# A minibinder for a Nostoc C1q domain-containing protein

The target is a C1q domain-containing protein from an unclassified Nostoc.

Target sequence: MPLFQTVSGTSIQYIQLLDSRSSGTQGGSFTANAWSPRPINTIATDETGLVTLSTNTFVLPAGKYWLDCKAAFYLGNAQRLRLQNTTDNTTILLGMSVWNFVSASDFINTLSGMFTISAAKNLQIQYRVNSTNLQSPNLGDATSFSVNEIYLMADLFKLS

Starting binder: MELTPEEEREIEEAADRWVDRWVALQEPDLADYTKEQRDEIRAQARSSMVESLQELVLDDKAQ

Modelled complex:
């Protein structure tokens, strides 16, 4: 039998998660003054075949990741995102500080960074706002262009 | 520390898969652009993602 050497190579696997709604459907109201899950209802792609999604919570296998996440906010005043490991109750990434004071427009908050998890973990993308102005477009206002509304887009890349 | 040709290929291919999906999500907003403008928008988005993936791979090699 031929001698086999291990061949080390890098493989990048792409995962995309969305909050996707039918055209005209608004994103929903905030829960204020507490870290709360952003809705996530769609696995648009999963090249690992191992991601699961239930009740705004996704499970990622162990590995090293890059996350790029964008999410719509309307009138949150102080607004932040974080990536939370809900299995261990630890914050993995913390997003930029943003204020949204102007009515009748959405703002996009971002969350990005590298992270490593050593075992499969339950994760959420969470938001926190200090607004008391709770309205149905808080988590995104509809454009109504006869295509799905997208209020959160999370792109993850996993090294194998 | 440098990227190998294999790593560069993996990065480029992952960026391609991402940008195809990103462009599909932008289609309603891109309808009024010329093909040349859409190609440039695609190229800029792709290049930005390539840079991010390069950072990911280089960070892993440094570990």
């Amino acid at each position: 039998m031929p001698l086999f050497q291990t061949v080390s190579g890098t493989s990048i696997q792409y995962i995309q998660l969305l909050d996707s709604r039918s055209s005209g459907t608004q994103g929903g109201s905030f829960t204020a003054n507490a870290w709360s899950p952003r809705p996530i209802n769609t696995i648009a792609t999963d090249e690992t075949g191992l991601v699961t999604l239930s009740t705004n919570t996704f499970v990622l296998p162990a590995g090293k990741y890059w996350l790029d996440c964008k999410a719509a906010f309307y009138l949150g005043n102080a607004q932040r995102l974080r990536l939370q490991n809900t299995t261990d109750n630890t914050t993995i990434l913390l997003g930029m500080s943003v204020w949204n004071f102007v009515s009748a427009s959405d703002f996009i908050n971002t969350l990005s960074g590298m992270f490593t998890i050593s075992a499969a973990k339950n994760l959420q993308i969470q938001y926190r706002v200090n607004s008391t102005n709770l309205q149905s477009p808080n988590l995104g206002d509809a454009t109504s262009f006869s295509v799905n509304e997208i209020y959160l887009m999370a792109d993850l890349f996993k090294l194998s | 520390m440098e990227l190998t040709p294999e790593e560069e290929r993996e990065i480029e291919e992952a960026a391609d898969r991402w940008v195809d999906r990103w462009v599909a999500l932008q289609e309603p907003d891109l309808a009024d652009y010329t093909k040349e403008q859409r190609d440039e928008i695609r190229a800029q988005a792709r290049s930005s993602m390539v840079e991010s993936l390069q950072e990911l791979v280089l960070d892993d090699k440094a570990q």

All structures here, and all verdicts on whether binding rises, falls or holds, come from computation rather than measurement.

## The first helix

Q: What does R21E do to the starting binder, our first reference?

A: Predicted binding is far weaker, and the mutant cannot be placed reliably on the target. The binder's R21 lies against target Y14, Q16, A44 and T45 and hydrogen-bonds to the A44 backbone. Glutamate is shorter and its side chain cannot donate that bond, which may explain the loss.

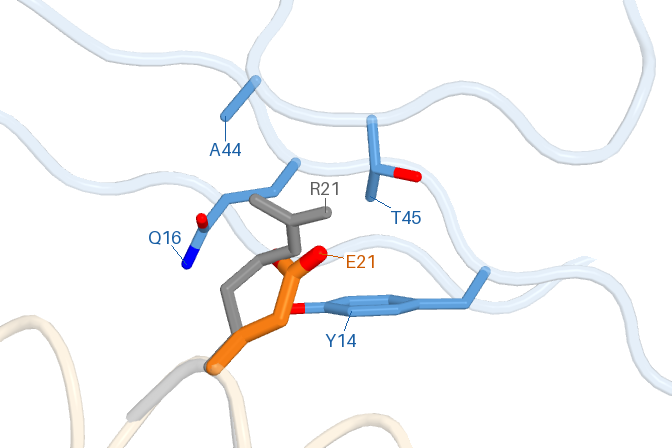
R21E laid onto the reference pose near target Y14, Q16, A44 and T45, with the old side chain gray, the new one orange and target residues blue. These views use one predicted model apiece and draw its polar contacts as dashes; the text counts only contacts that most of the models share.

Q: How does the binder respond to A14L?

A: Predicted affinity decreases sharply, and no dependable pose emerges. The binder's A14 sits against target I12 and F157. Leucine suits such hydrophobic neighbors chemically, so the likely problem is a lack of room.

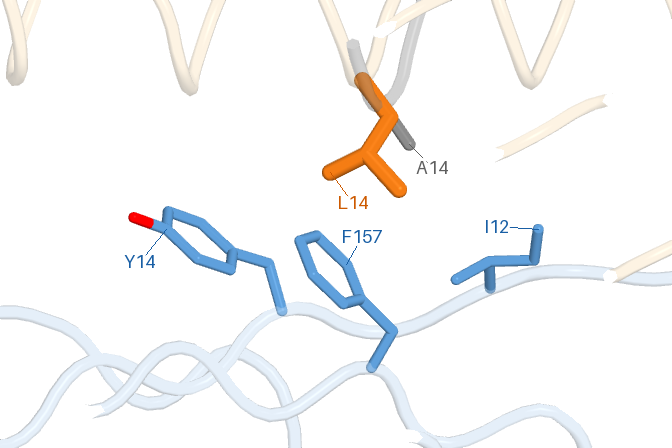
A14L beside target I12, Y14 and F157.

Q: And A14I, at the same position?

A: This mutant is also far inferior by the score, with an uncertain placement. Isoleucine branches closer to the backbone than leucine but is just as large. Both results suggest that the helix approaches target I12 and F157 too closely for a bulky side chain.

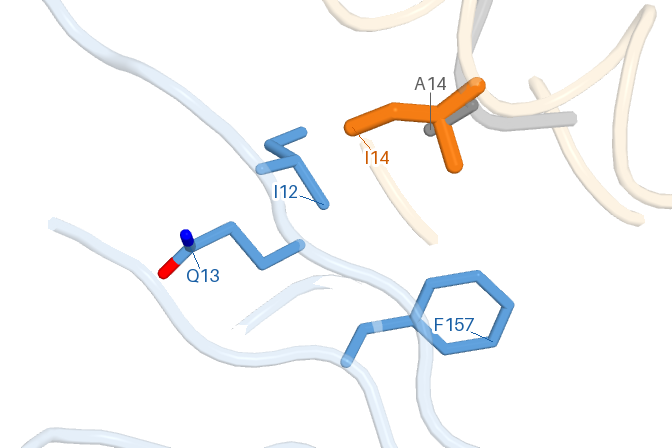
A14I laid onto the reference pose near target I12, Q13 and F157.

Q: What follows from R17E, a turn further along?

A: Predicted binding is much weaker, with no trustworthy model of the complex. The binder's R17 forms a salt bridge with target E47 and a hydrogen bond to the backbone of target I12. Glutamate would give up both and probably repel E47.

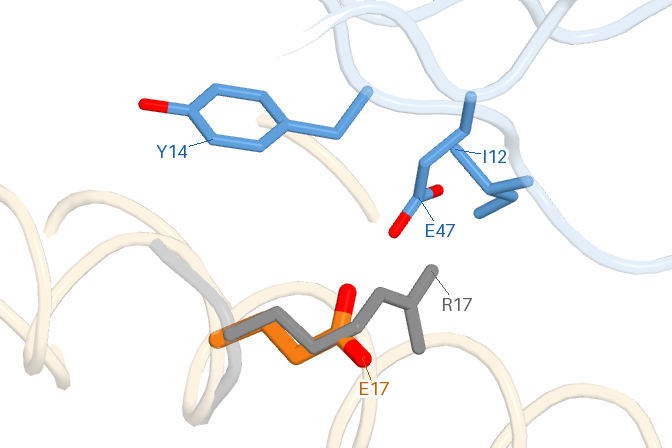
R17E with target I12, Y14 and E47.

Q: How does E10A compare with the reference?

A: Predicted affinity increases, and this mutant becomes the reference. The binder's E10 only grazes target T10, S11 and I12, whereas alanine rests against T10. Binder E7 also reaches T10, and binder M49 meets target W66. The smaller side chain may let the helix settle a little closer in this design.

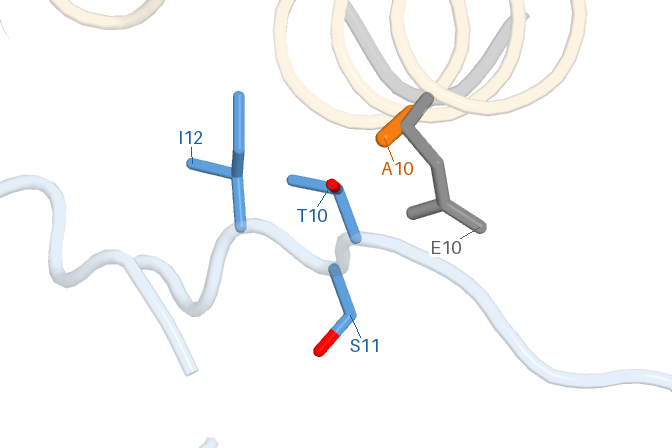
E10A next to target T10, S11 and I12.

Q: What happens with W18K?

A: The mutant is far inferior by the score and has no reliable pose. The binder's W18 lies against target Y14, D155 and F157 and hydrogen-bonds to D155. Lysine could in principle pair with that aspartate, but it probably cannot replace a broad ring beside two aromatic residues.

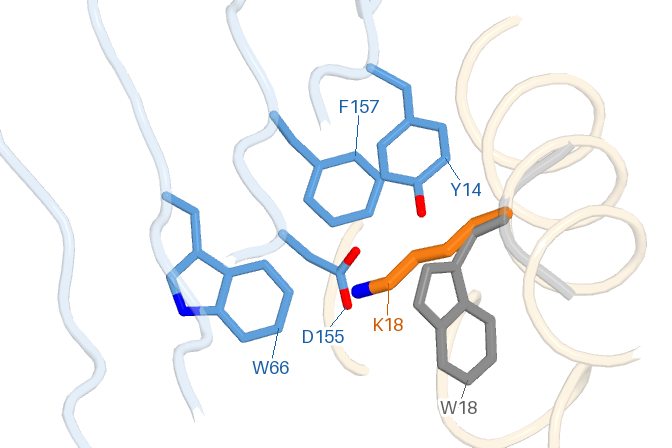
W18K laid onto the reference pose near target Y14, W66, D155 and F157.

## Both helices against the target's strands

Q: What is the effect of V57I, in the second helix?

A: Predicted binding is weaker. The binder's V57 only brushes target I12 and L159. Isoleucine makes fuller contact with I12, and binder D60 reaches target M114. However, binder L56 loses target K64 and L159, and binder D59 loses its salt bridge to K64. The added bulk may shift the end of the helix, costing more than it gains.

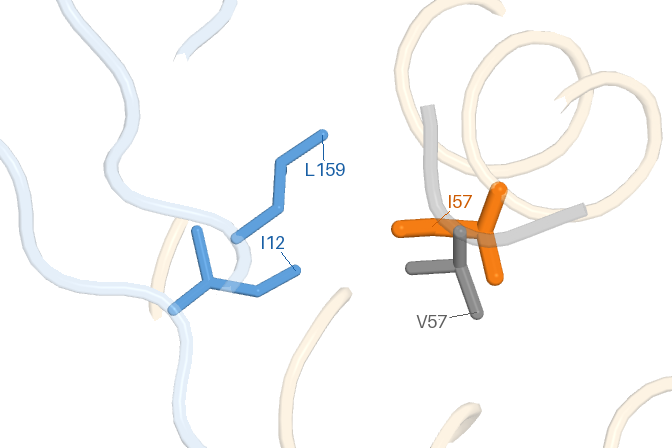
V57I with target I12 and L159.

Q: Back in the first helix, how does W18Y fare?

A: Predicted affinity increases greatly, so the reference now carries E10A+W18Y. Tyrosine keeps the contacts with target Y14, D155 and F157, although the hydrogen bond to D155 disappears. Binder R21, L25 and E55 pick up target A44, L18 and W66 respectively, while binder M49 leaves W66. A smaller aromatic ring may seat the helices better, and the tryptophan's hydrogen bond appears dispensable.

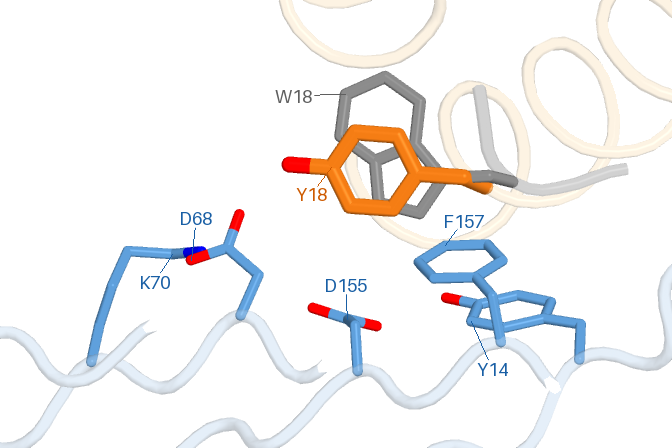
W18Y among target Y14, D68, K70, D155 and F157.

Q: What comes of the pair E55Q+L56K?

A: It is inferior to the reference by the score. Binder E55 touches target W66 and M114, whereas Q55 has no lasting contact. K56 keeps W66 and M114 but lacks leucine's contacts with target K64 and L159. Binder M49 and L53 gain W66, but the D59 salt bridge to K64 goes, as do binder R21's contact with target T45 and binder D60's with L159. A positive charge near K64 may be unfavorable, though the two replacements cannot be judged separately.

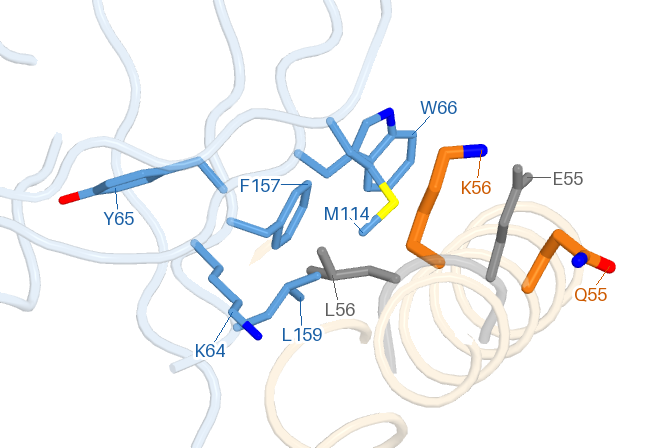
E55Q+L56K with target K64, Y65, W66, M114, F157 and L159.

Q: What does Y18R do?

A: Predicted binding is far weaker, and the binder's position becomes uncertain. Arginine has a flat end and a charge complementary to target D155. Like lysine, though, it seems a poor substitute for a ring against target Y14 and F157.

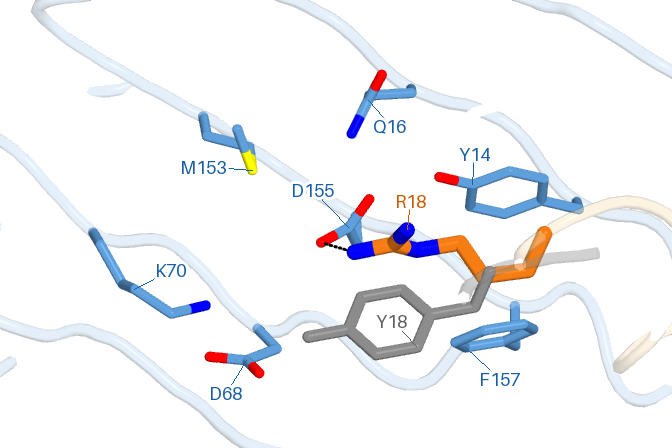
Y18R among target Y14, Q16, D68, K70, M153, D155 and F157.

Q: And the opposite charge, Y18D?

A: Predicted affinity decreases steeply, again without a credible pose. Aspartate would cover little of target Y14 and F157 and would bring a negative charge near target D155. With both charges faring badly, aromatic character seems to be what this position needs.

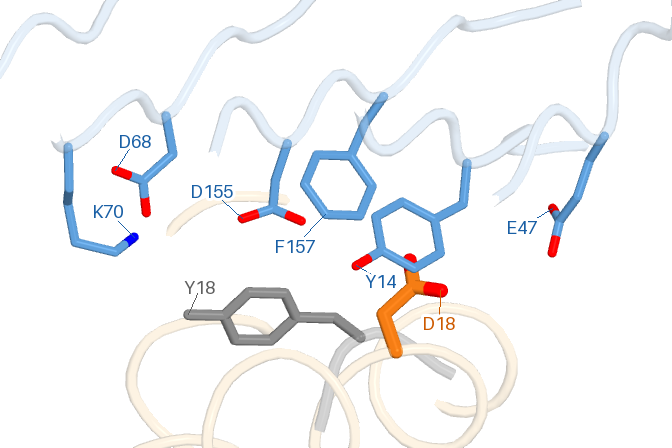
Y18D laid onto the reference pose near target Y14, E47, D68, K70, D155 and F157.

Q: What if A10E restores the original glutamate?

A: Predicted binding is about the same, and the reference keeps alanine. The binder's A10 rests against target T10 and I12. Glutamate returns to skimming T10, S11 and I12, and binder E7 loses T10. Alanine's earlier advantage may depend on the rest of the binder, which now has Y18, but the contacts do not show why.

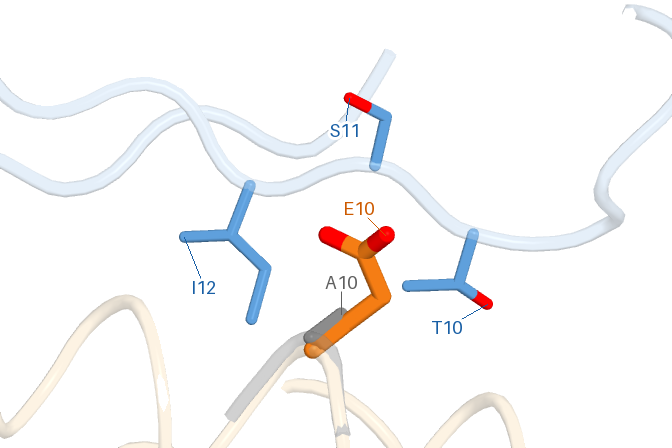
A10E next to target T10, S11 and I12.

## The second helix and the interface edges

Q: How does D59I perform near the binder's C terminus?

A: It is far inferior by the score, and no reliable complex is modelled. The binder's D59 forms a salt bridge with target K64 and touches target M114. Isoleucine might suit the methionine but cannot pair with the lysine, so the charge is probably what matters.

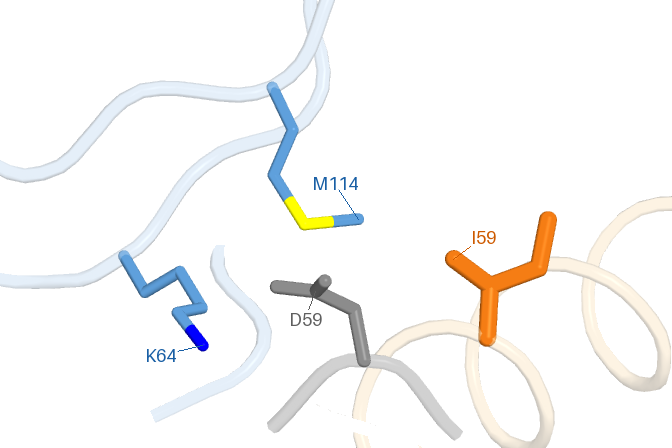
D59I beside target K64 and M114.

Q: What about D60R, next door?

A: Predicted affinity decreases greatly, leaving the pose in doubt. In the reference, binder D60 touches target L159 and also forms a salt bridge with target K64. Arginine would put a long, positive side chain beside that lysine, a plausible source of repulsion.

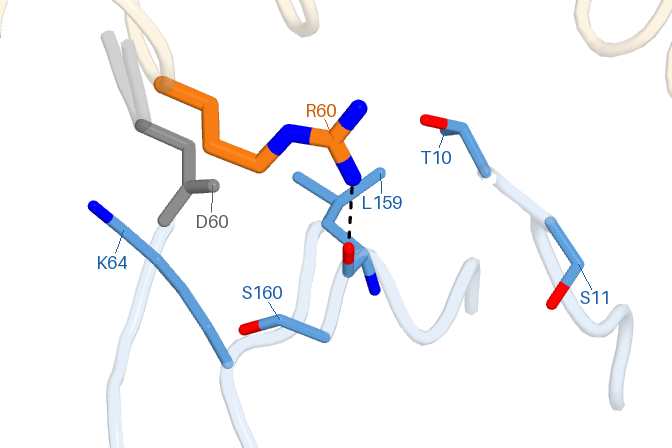
D60R with target T10, S11, K64, L159 and S160.

Q: What does swapping isomers with L53I do?

A: Predicted binding is much weaker, and the mutant finds no convincing placement. The binder's L53 lies against target F157. Isoleucine has the same size and similar hydrophobicity, so its branch near the backbone may spoil the fit or strain the helix.

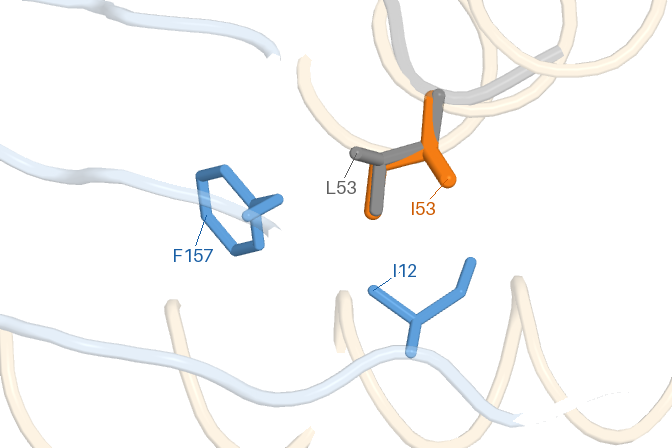
L53I laid onto the reference pose near target I12 and F157.

Q: What results from E6K+D60G, one replacement in each helix?

A: The mutant is far inferior by the score and lacks a dependable pose. Binder E6 touches target G9 in a loop and hydrogen-bonds to its backbone, while binder D60 meets target K64 and L159. Lysine reverses the charge at one site, and glycine removes the side chain and may loosen the helix at the other. Either or both could be responsible.

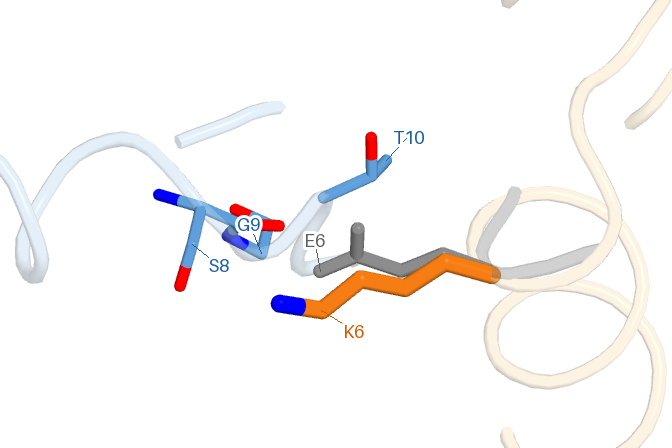
E6K laid onto the reference pose near target S8, G9 and T10.

Q: How does S52T turn out?

A: Predicted affinity decreases sharply, and the placement is unreliable. The binder's S52 sits against target W66. Threonine adds only a methyl group, but that may crowd the ring, and its branching is less favorable in a helix.

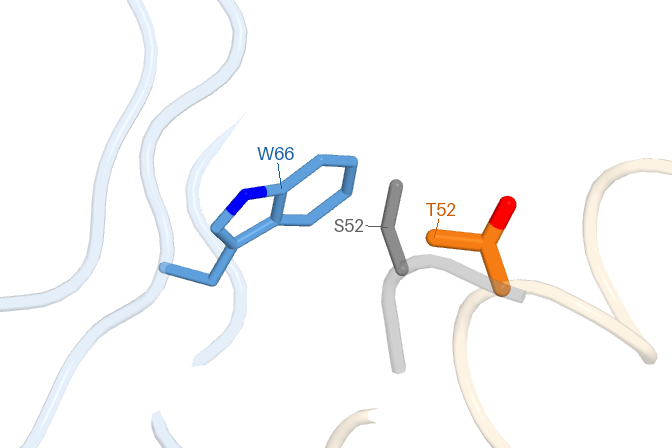
S52T beside target W66.

Q: What does shortening a side chain with E6D do?

A: Predicted binding is essentially unchanged, and the reference keeps E6. Aspartate hydrogen-bonds to the backbone of target T10 instead of G9, suggesting that the loop accommodates either acid. Binder D59 gains contact with target K64 while binder D60 loses its salt bridge there, so that particular bridge seems optional.

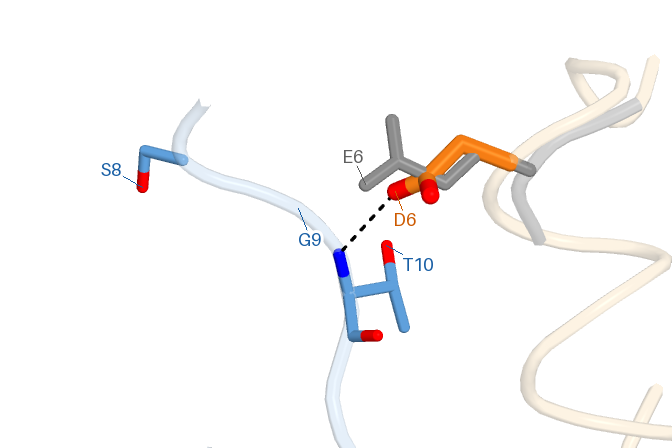
E6D next to target S8, G9 and T10.

Q: How does Q26M+L56M compare?

A: It is superior by the score and becomes the reference. Binder Q26 hardly reaches target M153, and M26 has no persistent target contact. M56 keeps leucine's contacts with target K64, W66 and L159 and trades M114 for Y65. Binder D59 again gains contact with K64 as the D60 salt bridge lapses. Flexible methionine may fit this patch better, but neither replacement is tested alone, so neither can take the credit.

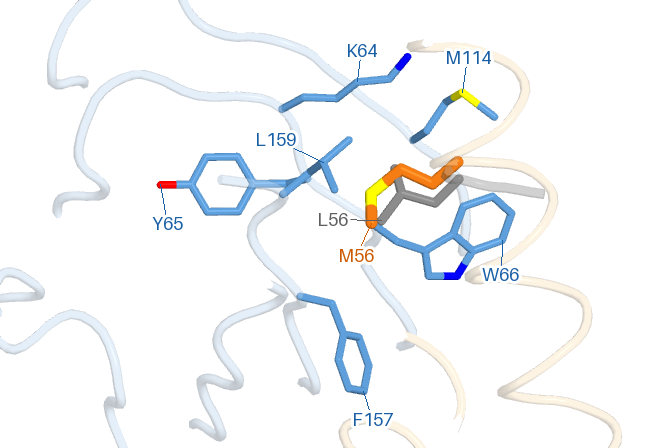
L56M with target K64, Y65, W66, M114, F157 and L159.

## The whole interface

The best design overall carries E10A+W18Y+Q26M+L56M. Its predicted binding is far stronger than the starting binder's, and its interface is modelled with confidence.

Final binder: MELTPEEERAIEEAADRYVDRWVALMEPDLADYTKEQRDEIRAQARSSMVESLQEMVLDDKAQ

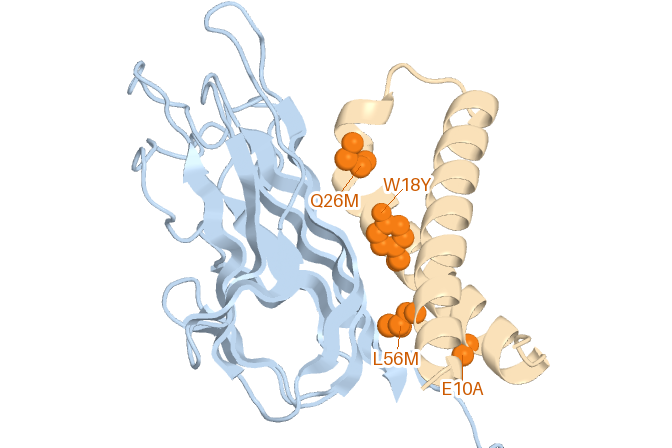
The final complex, with the target pale blue, the binder pale orange and the side chains that differ from the start as orange spheres.

On the first helix, the predictions favor an aromatic residue at binder position 18, against target Y14, D155 and F157, with tyrosine ahead of tryptophan. They favor arginine at 17, for target E47 and the I12 backbone, and at 21, for target Y14, Q16 and T45. Position 14 is best kept small beside target I12. The edge is more tolerant: position 6 accepts either acid, and alanine at 10 helps in one background but makes little difference in another.

On the second helix, they favor serine at 52 against target W66, leucine at 53 against target F157, and valine over isoleucine at 57. Position 56 appears to suit a hydrophobic side chain near target W66 and L159, with methionine supported only together with M26. Aspartates are favored at 59 and 60 near target K64, and the salt bridge from 59 persists in the final design.

The predictions argue against charged residues at binder position 18, acids at 17 or 21, bulk at 14, branching next to the backbone at 52 or 53, isoleucine at 59 and a positive charge facing target K64.